The surface covered by this binder is mostly helical, with exposed methionine, leucine and aromatic side chains interspersed with charged ones. It belongs to a Sneathiella protein annotated as an antitoxin Xre/MbcA/ParS toxin-binding domain-containing protein, and the sequence here may be just one domain. The binder is a minibinder of 63 residues.

Target sequence: MSAQAFMNIENPYRSLGLRSKNPSPIDVVKAVESGFTLRNIKAIARYCLLEDNPKSIESFISRSTVDRLKRTPTKRVSKEISENLYAVWKVAVETRKIYGDDVEKSKRFLNKPHPMLDGKSPLQLAISSNAGADMVVDLLKRTQAGLSV

Starting binder: MKTWDQLSPAEQRALLAMARRFLGQVARLKAKVGAERLRKYLVGEEDLTDEVAQDDREVRRAQ

Every structure and outcome below comes from computational prediction, and no affinity has been measured.

In the starting model, the binder's N-terminal loop lies near target N130 and A131, and binder K2 forms backbone hydrogen bonds with both. Binder helix 1 lays L15, M18, A19, F22 and L23 across a patch that includes target M116, L117, M135 and L139. Helix 2 brings binder R39, L42 and V43 to the area around target Y99 and F109. Each mutant is compared with the reference, meaning the best design so far, which at first is the starting binder.

R39F + L42W is expected to leave affinity about the same. Both replacements put aromatic rings on helix 2. Binder F39 keeps the backbone hydrogen bond to target Y99 and adds packing against I98, Y99, T143 and Q144, while binder W42 reaches beyond target F109 to H114, L139, L140 and T143. Contacts shift elsewhere too, with both K2 and L7 of the binder losing interactions with target A131. Touching more of the target is evidently not enough to improve the prediction, and the starting binder remains the reference.

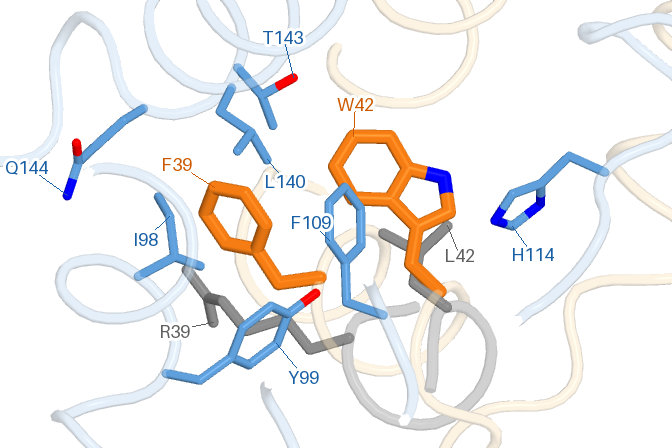
R39F + L42W near target Y99, F109, H114 and T143, with old side chains in gray, new ones in orange and target residues in blue. These views use one predicted model apiece and draw its polar contacts as dashes; a bond that most other predictions lack is treated as absent in the text.

L7Y + A19P is expected to reduce affinity greatly. In the reference, binder L7 rests on target A131 and binder A19 on target M135. The mutant cannot be placed reliably on the target, so there are no new contacts to read. Proline lacks a backbone NH and may disrupt helix 1, although the bulkier tyrosine in the loop could also contribute. Neither is kept.

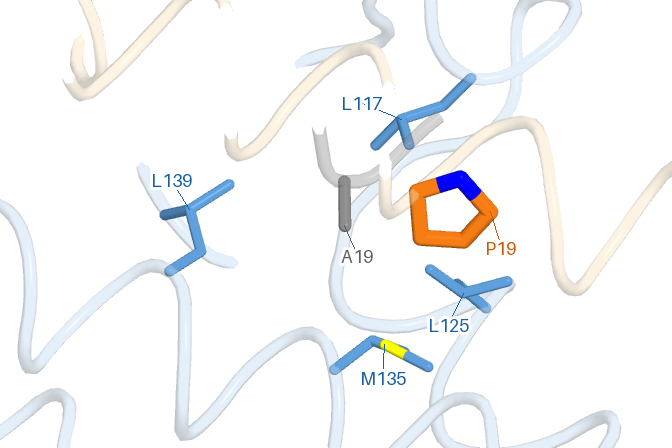
A19P with target L117, L125, M135 and L139.

With K30E, the expectation is reduced affinity. This helix 1 position only grazes target L147, whether it holds lysine or glutamate, and the mutant loses the backbone hydrogen bond between binder K2 and target A131. Reversing the charge may matter, but the local contacts do not explain the result. The lysine stays.

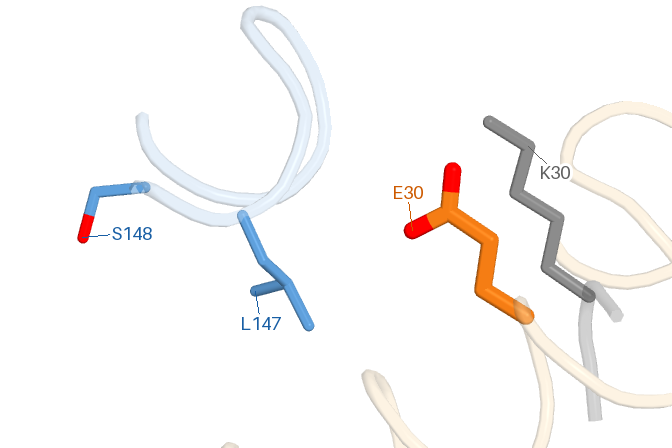
K30E beside target L147 and S148.

T3S is expected to make little difference to affinity. Threonine and serine at this binder loop position both make only glancing contact with target N130 and A131, so the methyl group that is removed probably does little at the interface. The reference is unchanged.

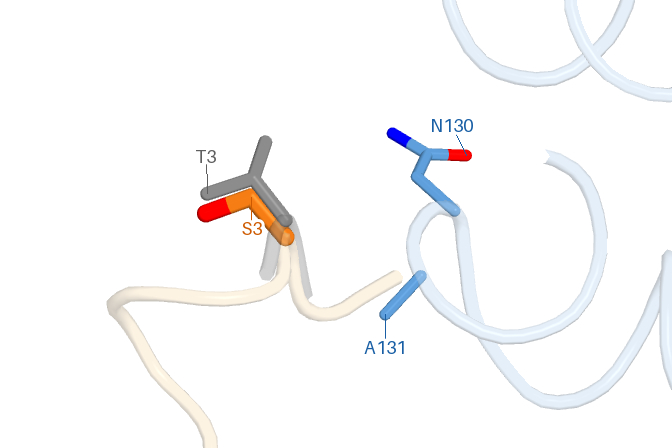
T3S next to target N130 and A131.

A19R + V43T is expected to enhance affinity. On helix 1, binder A19 touches only target M135, whereas R19 also lies against L139 and forms a salt bridge with D138. Arginine suits such a boundary because its hydrocarbon stem can cover nonpolar surface while its tip reaches a carboxylate, though here it also approaches the positive target R142. On helix 2, binder T43 keeps valine's contacts with target Y99, K105 and F109, and binder Y41 now meets target M116. The salt bridge is a plausible source of the gain, but the replacements arrive together and neither can take sole credit. Both are carried into the new reference.

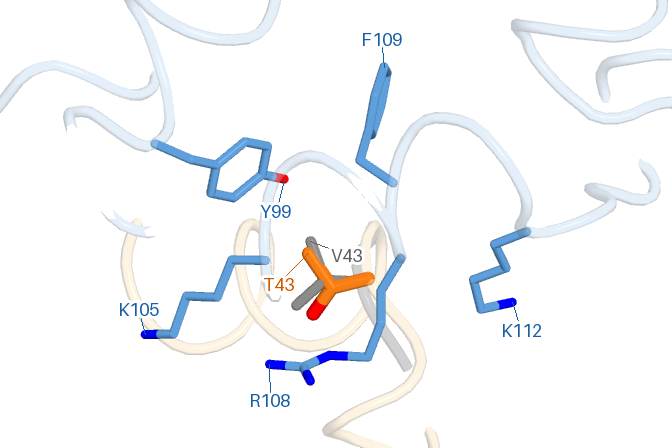
V43T among target Y99, K105, R108 and F109.

For L7D + L42Y, a large reduction in affinity is expected. Binder L7 sits against target A131, but D7 finds no lasting partner, and binder M1 loses its packing with target N84, I127 and S129. Binder Y42 contacts target F109 and H114, just as leucine does in the current reference. The losses suggest that a charge at position 7 loosens the N-terminal loop, although a cost from the tyrosine cannot be excluded. The pair is discarded.

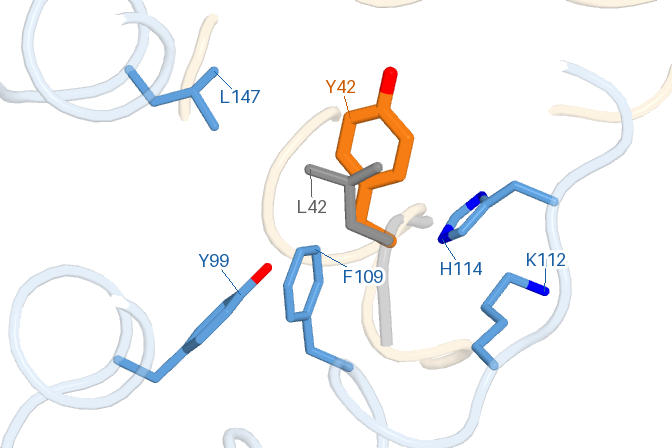
L42Y with target Y99, F109, K112 and H114.

R39K + L42I is expected to reduce affinity sharply. In the reference, binder R39 lies against target Y99 and L147 and is hydrogen bonded to each, while K39 retains only the packing with Y99. Binder I42 holds on to target F109 but loses H114. Both replacements look conservative, yet lysine lacks arginine's broad guanidinium group and isoleucine branches closer to the backbone than leucine. Together they probably spoil the fit of helix 2, and the reference stands.

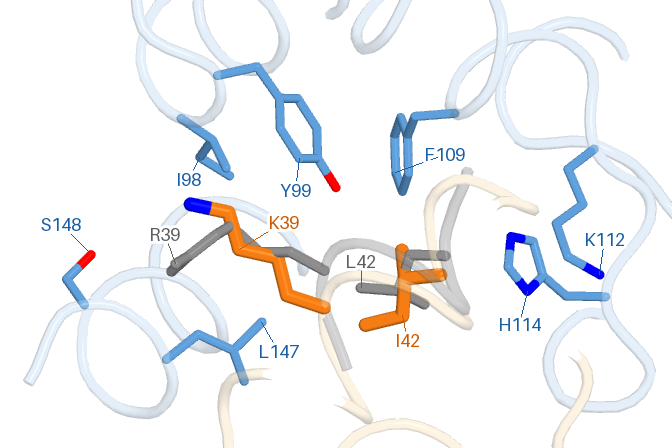
R39K + L42I near target Y99, F109, H114 and L147.

Greatly reduced affinity is also the expectation for L42N + T43E. Binder N42 merely brushes target F109 and H114, where leucine packs against them. Binder E43 gains a salt bridge with target K105 but gives up F109, and packing is lost at binder R19, R39 and Y41 as well. A reasonable reading is that the new charge pair cannot make up for uncovering the target's phenylalanine ring. Neither replacement goes forward.

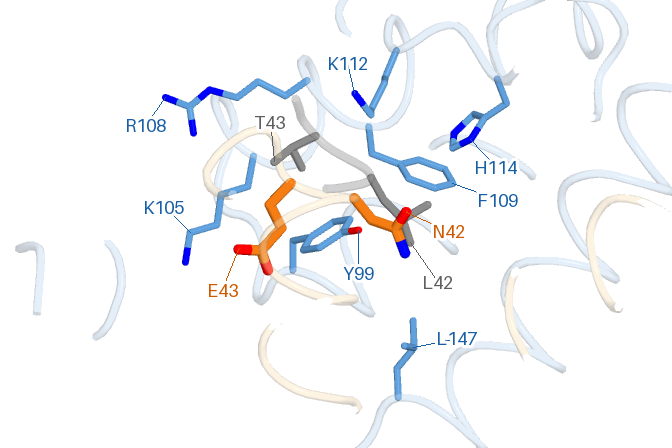
L42N + T43E among target Y99, K105, F109 and H114.

F22W is expected to enhance affinity. Binder F22, on helix 1, contacts target M116, L117 and L139. Tryptophan preserves those contacts, extends to target F109 and H114, and forms a hydrogen bond with T143. Nearby, binder L15 gains contact with target G132, and binder R21 and V26 engage target M116, although binder Y41 loses its packing there. Because this is a single replacement, the gain can be assigned to it. The larger indole probably fills the site better, and it carries an NH donor that phenylalanine lacks. W22 joins R19 and T43 in the reference.

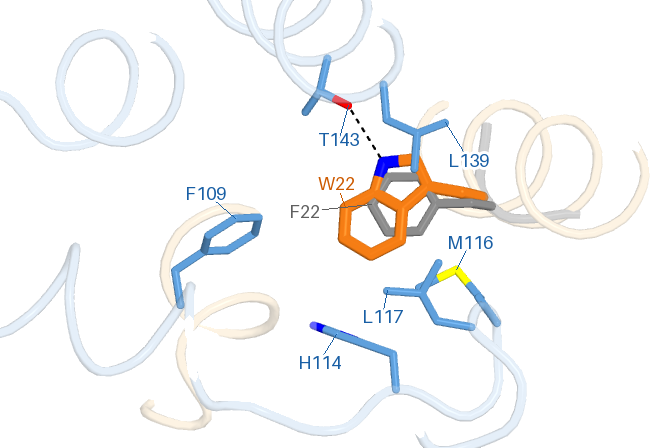
F22W with target F109, H114, M116, L117, L139 and T143.

R19E + E45N brings an expected reduction in affinity. Binder E19 still lies on target M135 and L139, but the salt bridge with D138 gives way to a meeting of negative charges. In the loop after helix 2, binder E45 forms salt bridges with target K105 and R108, which N45 scarcely reaches. Charge pairing is lost at both sites, so this mutant alone cannot show which matters more. It is set aside.

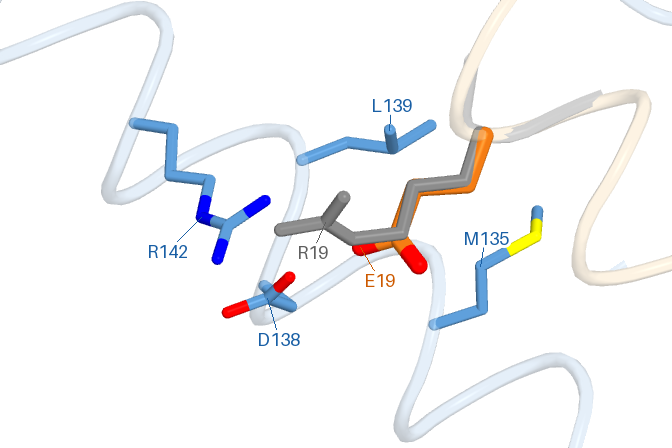
R19E near target M135, D138, L139 and R142.

M18D is expected to reduce affinity severely. Binder M18, on helix 1, nestles among target L117, D118, L125 and M135. Aspartate makes no stable contact, and the binder adopts a different pose. A short, charged side chain is probably doubly unsuitable here, since it cannot replace the nonpolar packing and would face the negative target D118. Methionine is retained.

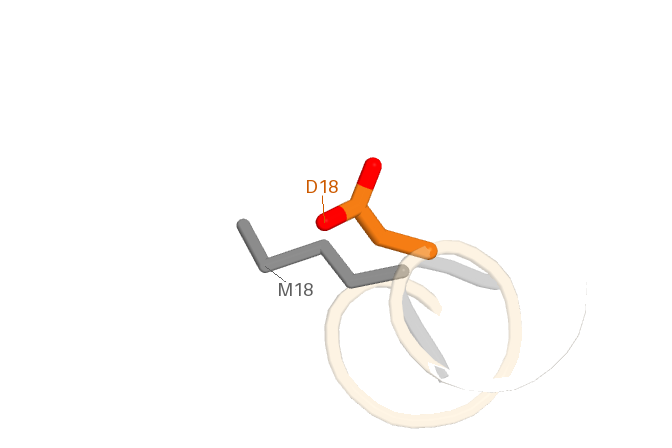
M18D, with the old binder laid onto the new pose and no target residue close enough to be drawn.

For R19K + R21A, affinity is expected to be reduced. Binder K19 reproduces the arginine's contacts, including the salt bridge with target D138. Binder A21, however, loses both the salt bridge with target D118 and the hydrogen bond to the backbone of target M116, and packing by binder L15 and V26 also recedes. The contacts point toward position 21, without proving that lysine is harmless at 19. Both arginines stay.

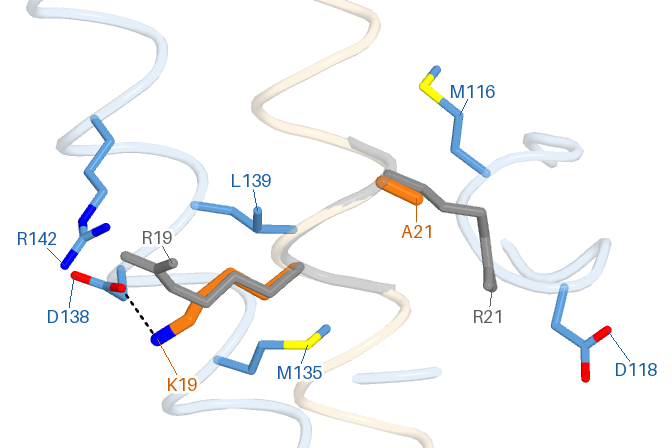
R19K + R21A with target M116, D118, M135 and D138.

E45D should leave predicted affinity essentially unchanged. The shorter aspartate in this binder loop keeps the salt bridge with target R108, while losing the one with K105 and the packing against both. Those extra interactions seem to add little, and the reference keeps its glutamate.

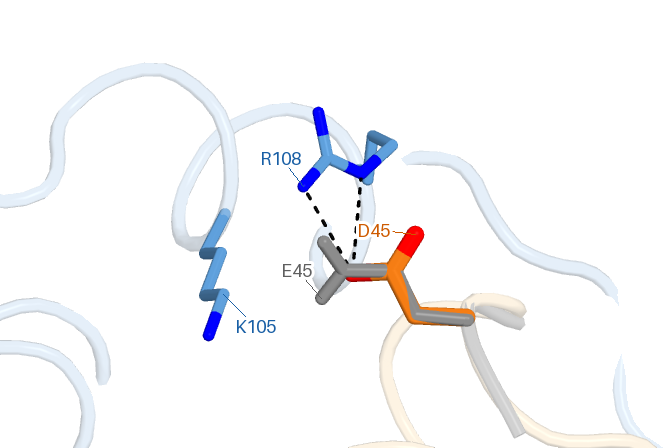
E45D beside target K105 and R108.

With E45A, again no appreciable change in affinity is expected. Alanine gives up the salt bridges to target K105 and R108 and makes no persistent contact of its own. Salt bridges open to water often contribute little, which may be the case here. This also suggests that position 19 is the likelier cause of the loss with R19E + E45N. The reference remains as it is.

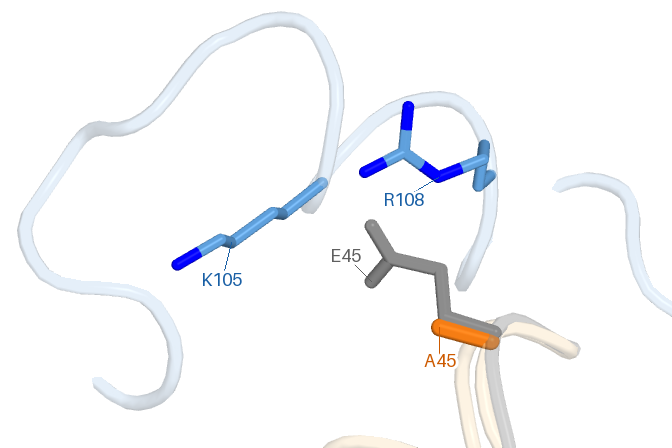
E45A beside target K105 and R108.

Y41Q is expected to reduce affinity. In the current reference, binder Y41 on helix 2 only skims target K112 and M116, and glutamine skims K112 alone. Target M116 loses packing with binder V26 and gains it with binder R21. These small shifts do not clearly explain the outcome, though the ring might help support the binder's own fold. Tyrosine is kept.

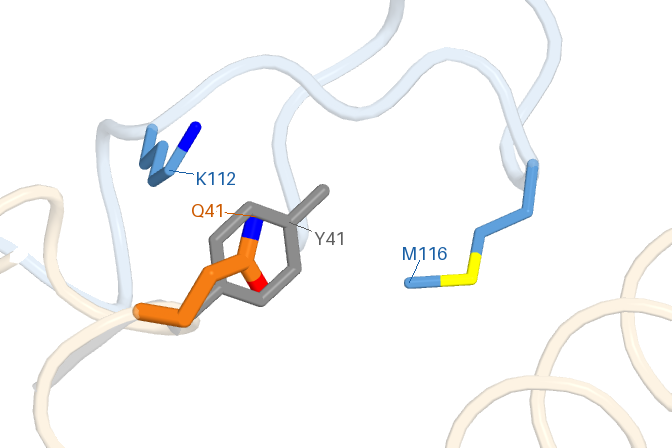
Y41Q near target K112 and M116.

Reduced affinity is expected from L23F. Binder L23 on helix 1 rests against target L139 and R142, and phenylalanine keeps both while adding D138. Meanwhile, binder R21 loses its hydrogen bond to the backbone of target M116. The larger ring may nudge the helix out of its preferred position, and the replacement is not adopted.

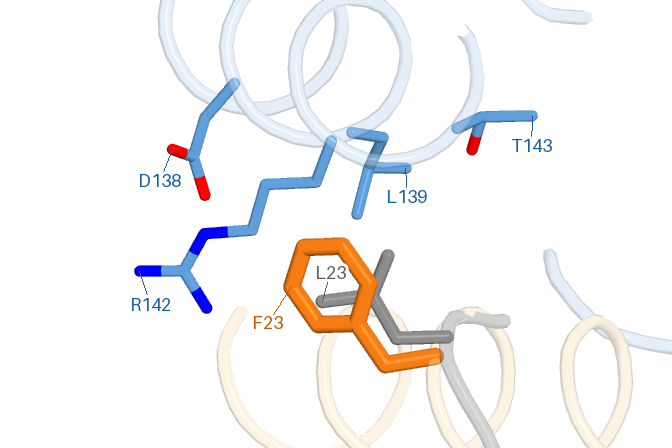
L23F with target D138, L139, R142 and T143.

The best design overall is therefore A19R + F22W + V43T. Its interface is modelled with confidence, and the combination is expected to enhance affinity greatly over the starting binder.

Final binder: MKTWDQLSPAEQRALLAMRRRWLGQVARLKAKVGAERLRKYLTGEEDLTDEVAQDDREVRRAQ

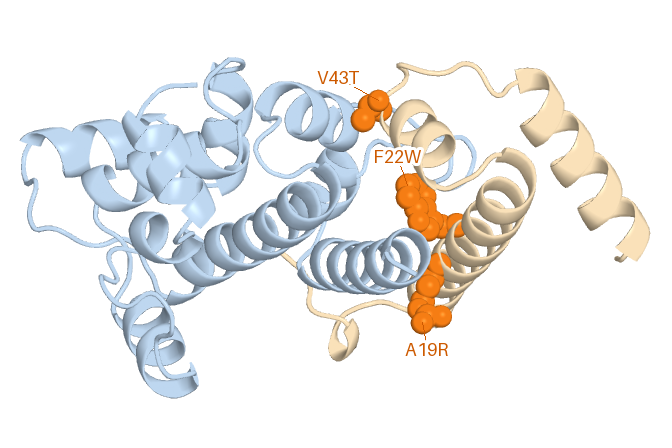
The whole final complex, with the target in pale blue, the binder in pale orange and the side chains that differ from the start as orange spheres.

The predictions favor a binder whose helix 1 covers the target's nonpolar patch with well-fitted side chains: methionine at 18, leucine rather than phenylalanine at 23, and tryptophan at 22, which spans target F109 to L139 and hydrogen bonds to T143. Beside this core, they favor arginines at binder positions 19 and 21, facing target D138 and D118 respectively, although that evidence comes from paired replacements.

On helix 2, the favored design has R39, L42 and T43 covering target Y99, F109 and L147. The aromatic pair F39 and W42 is tolerated in the starting binder, whereas the pairs that shed packing here fare much worse. Binder K30 and Y41 are worth keeping despite their sparse contacts, as is the N-terminal loop with L7 against target A131. Binder position 3 accepts serine, and position 45 does not need its charge. The predictions argue against aspartate at 18 and, less directly, against proline in helix 1, acidic residues at 7 or 19, and a strongly polar pair at 42 and 43.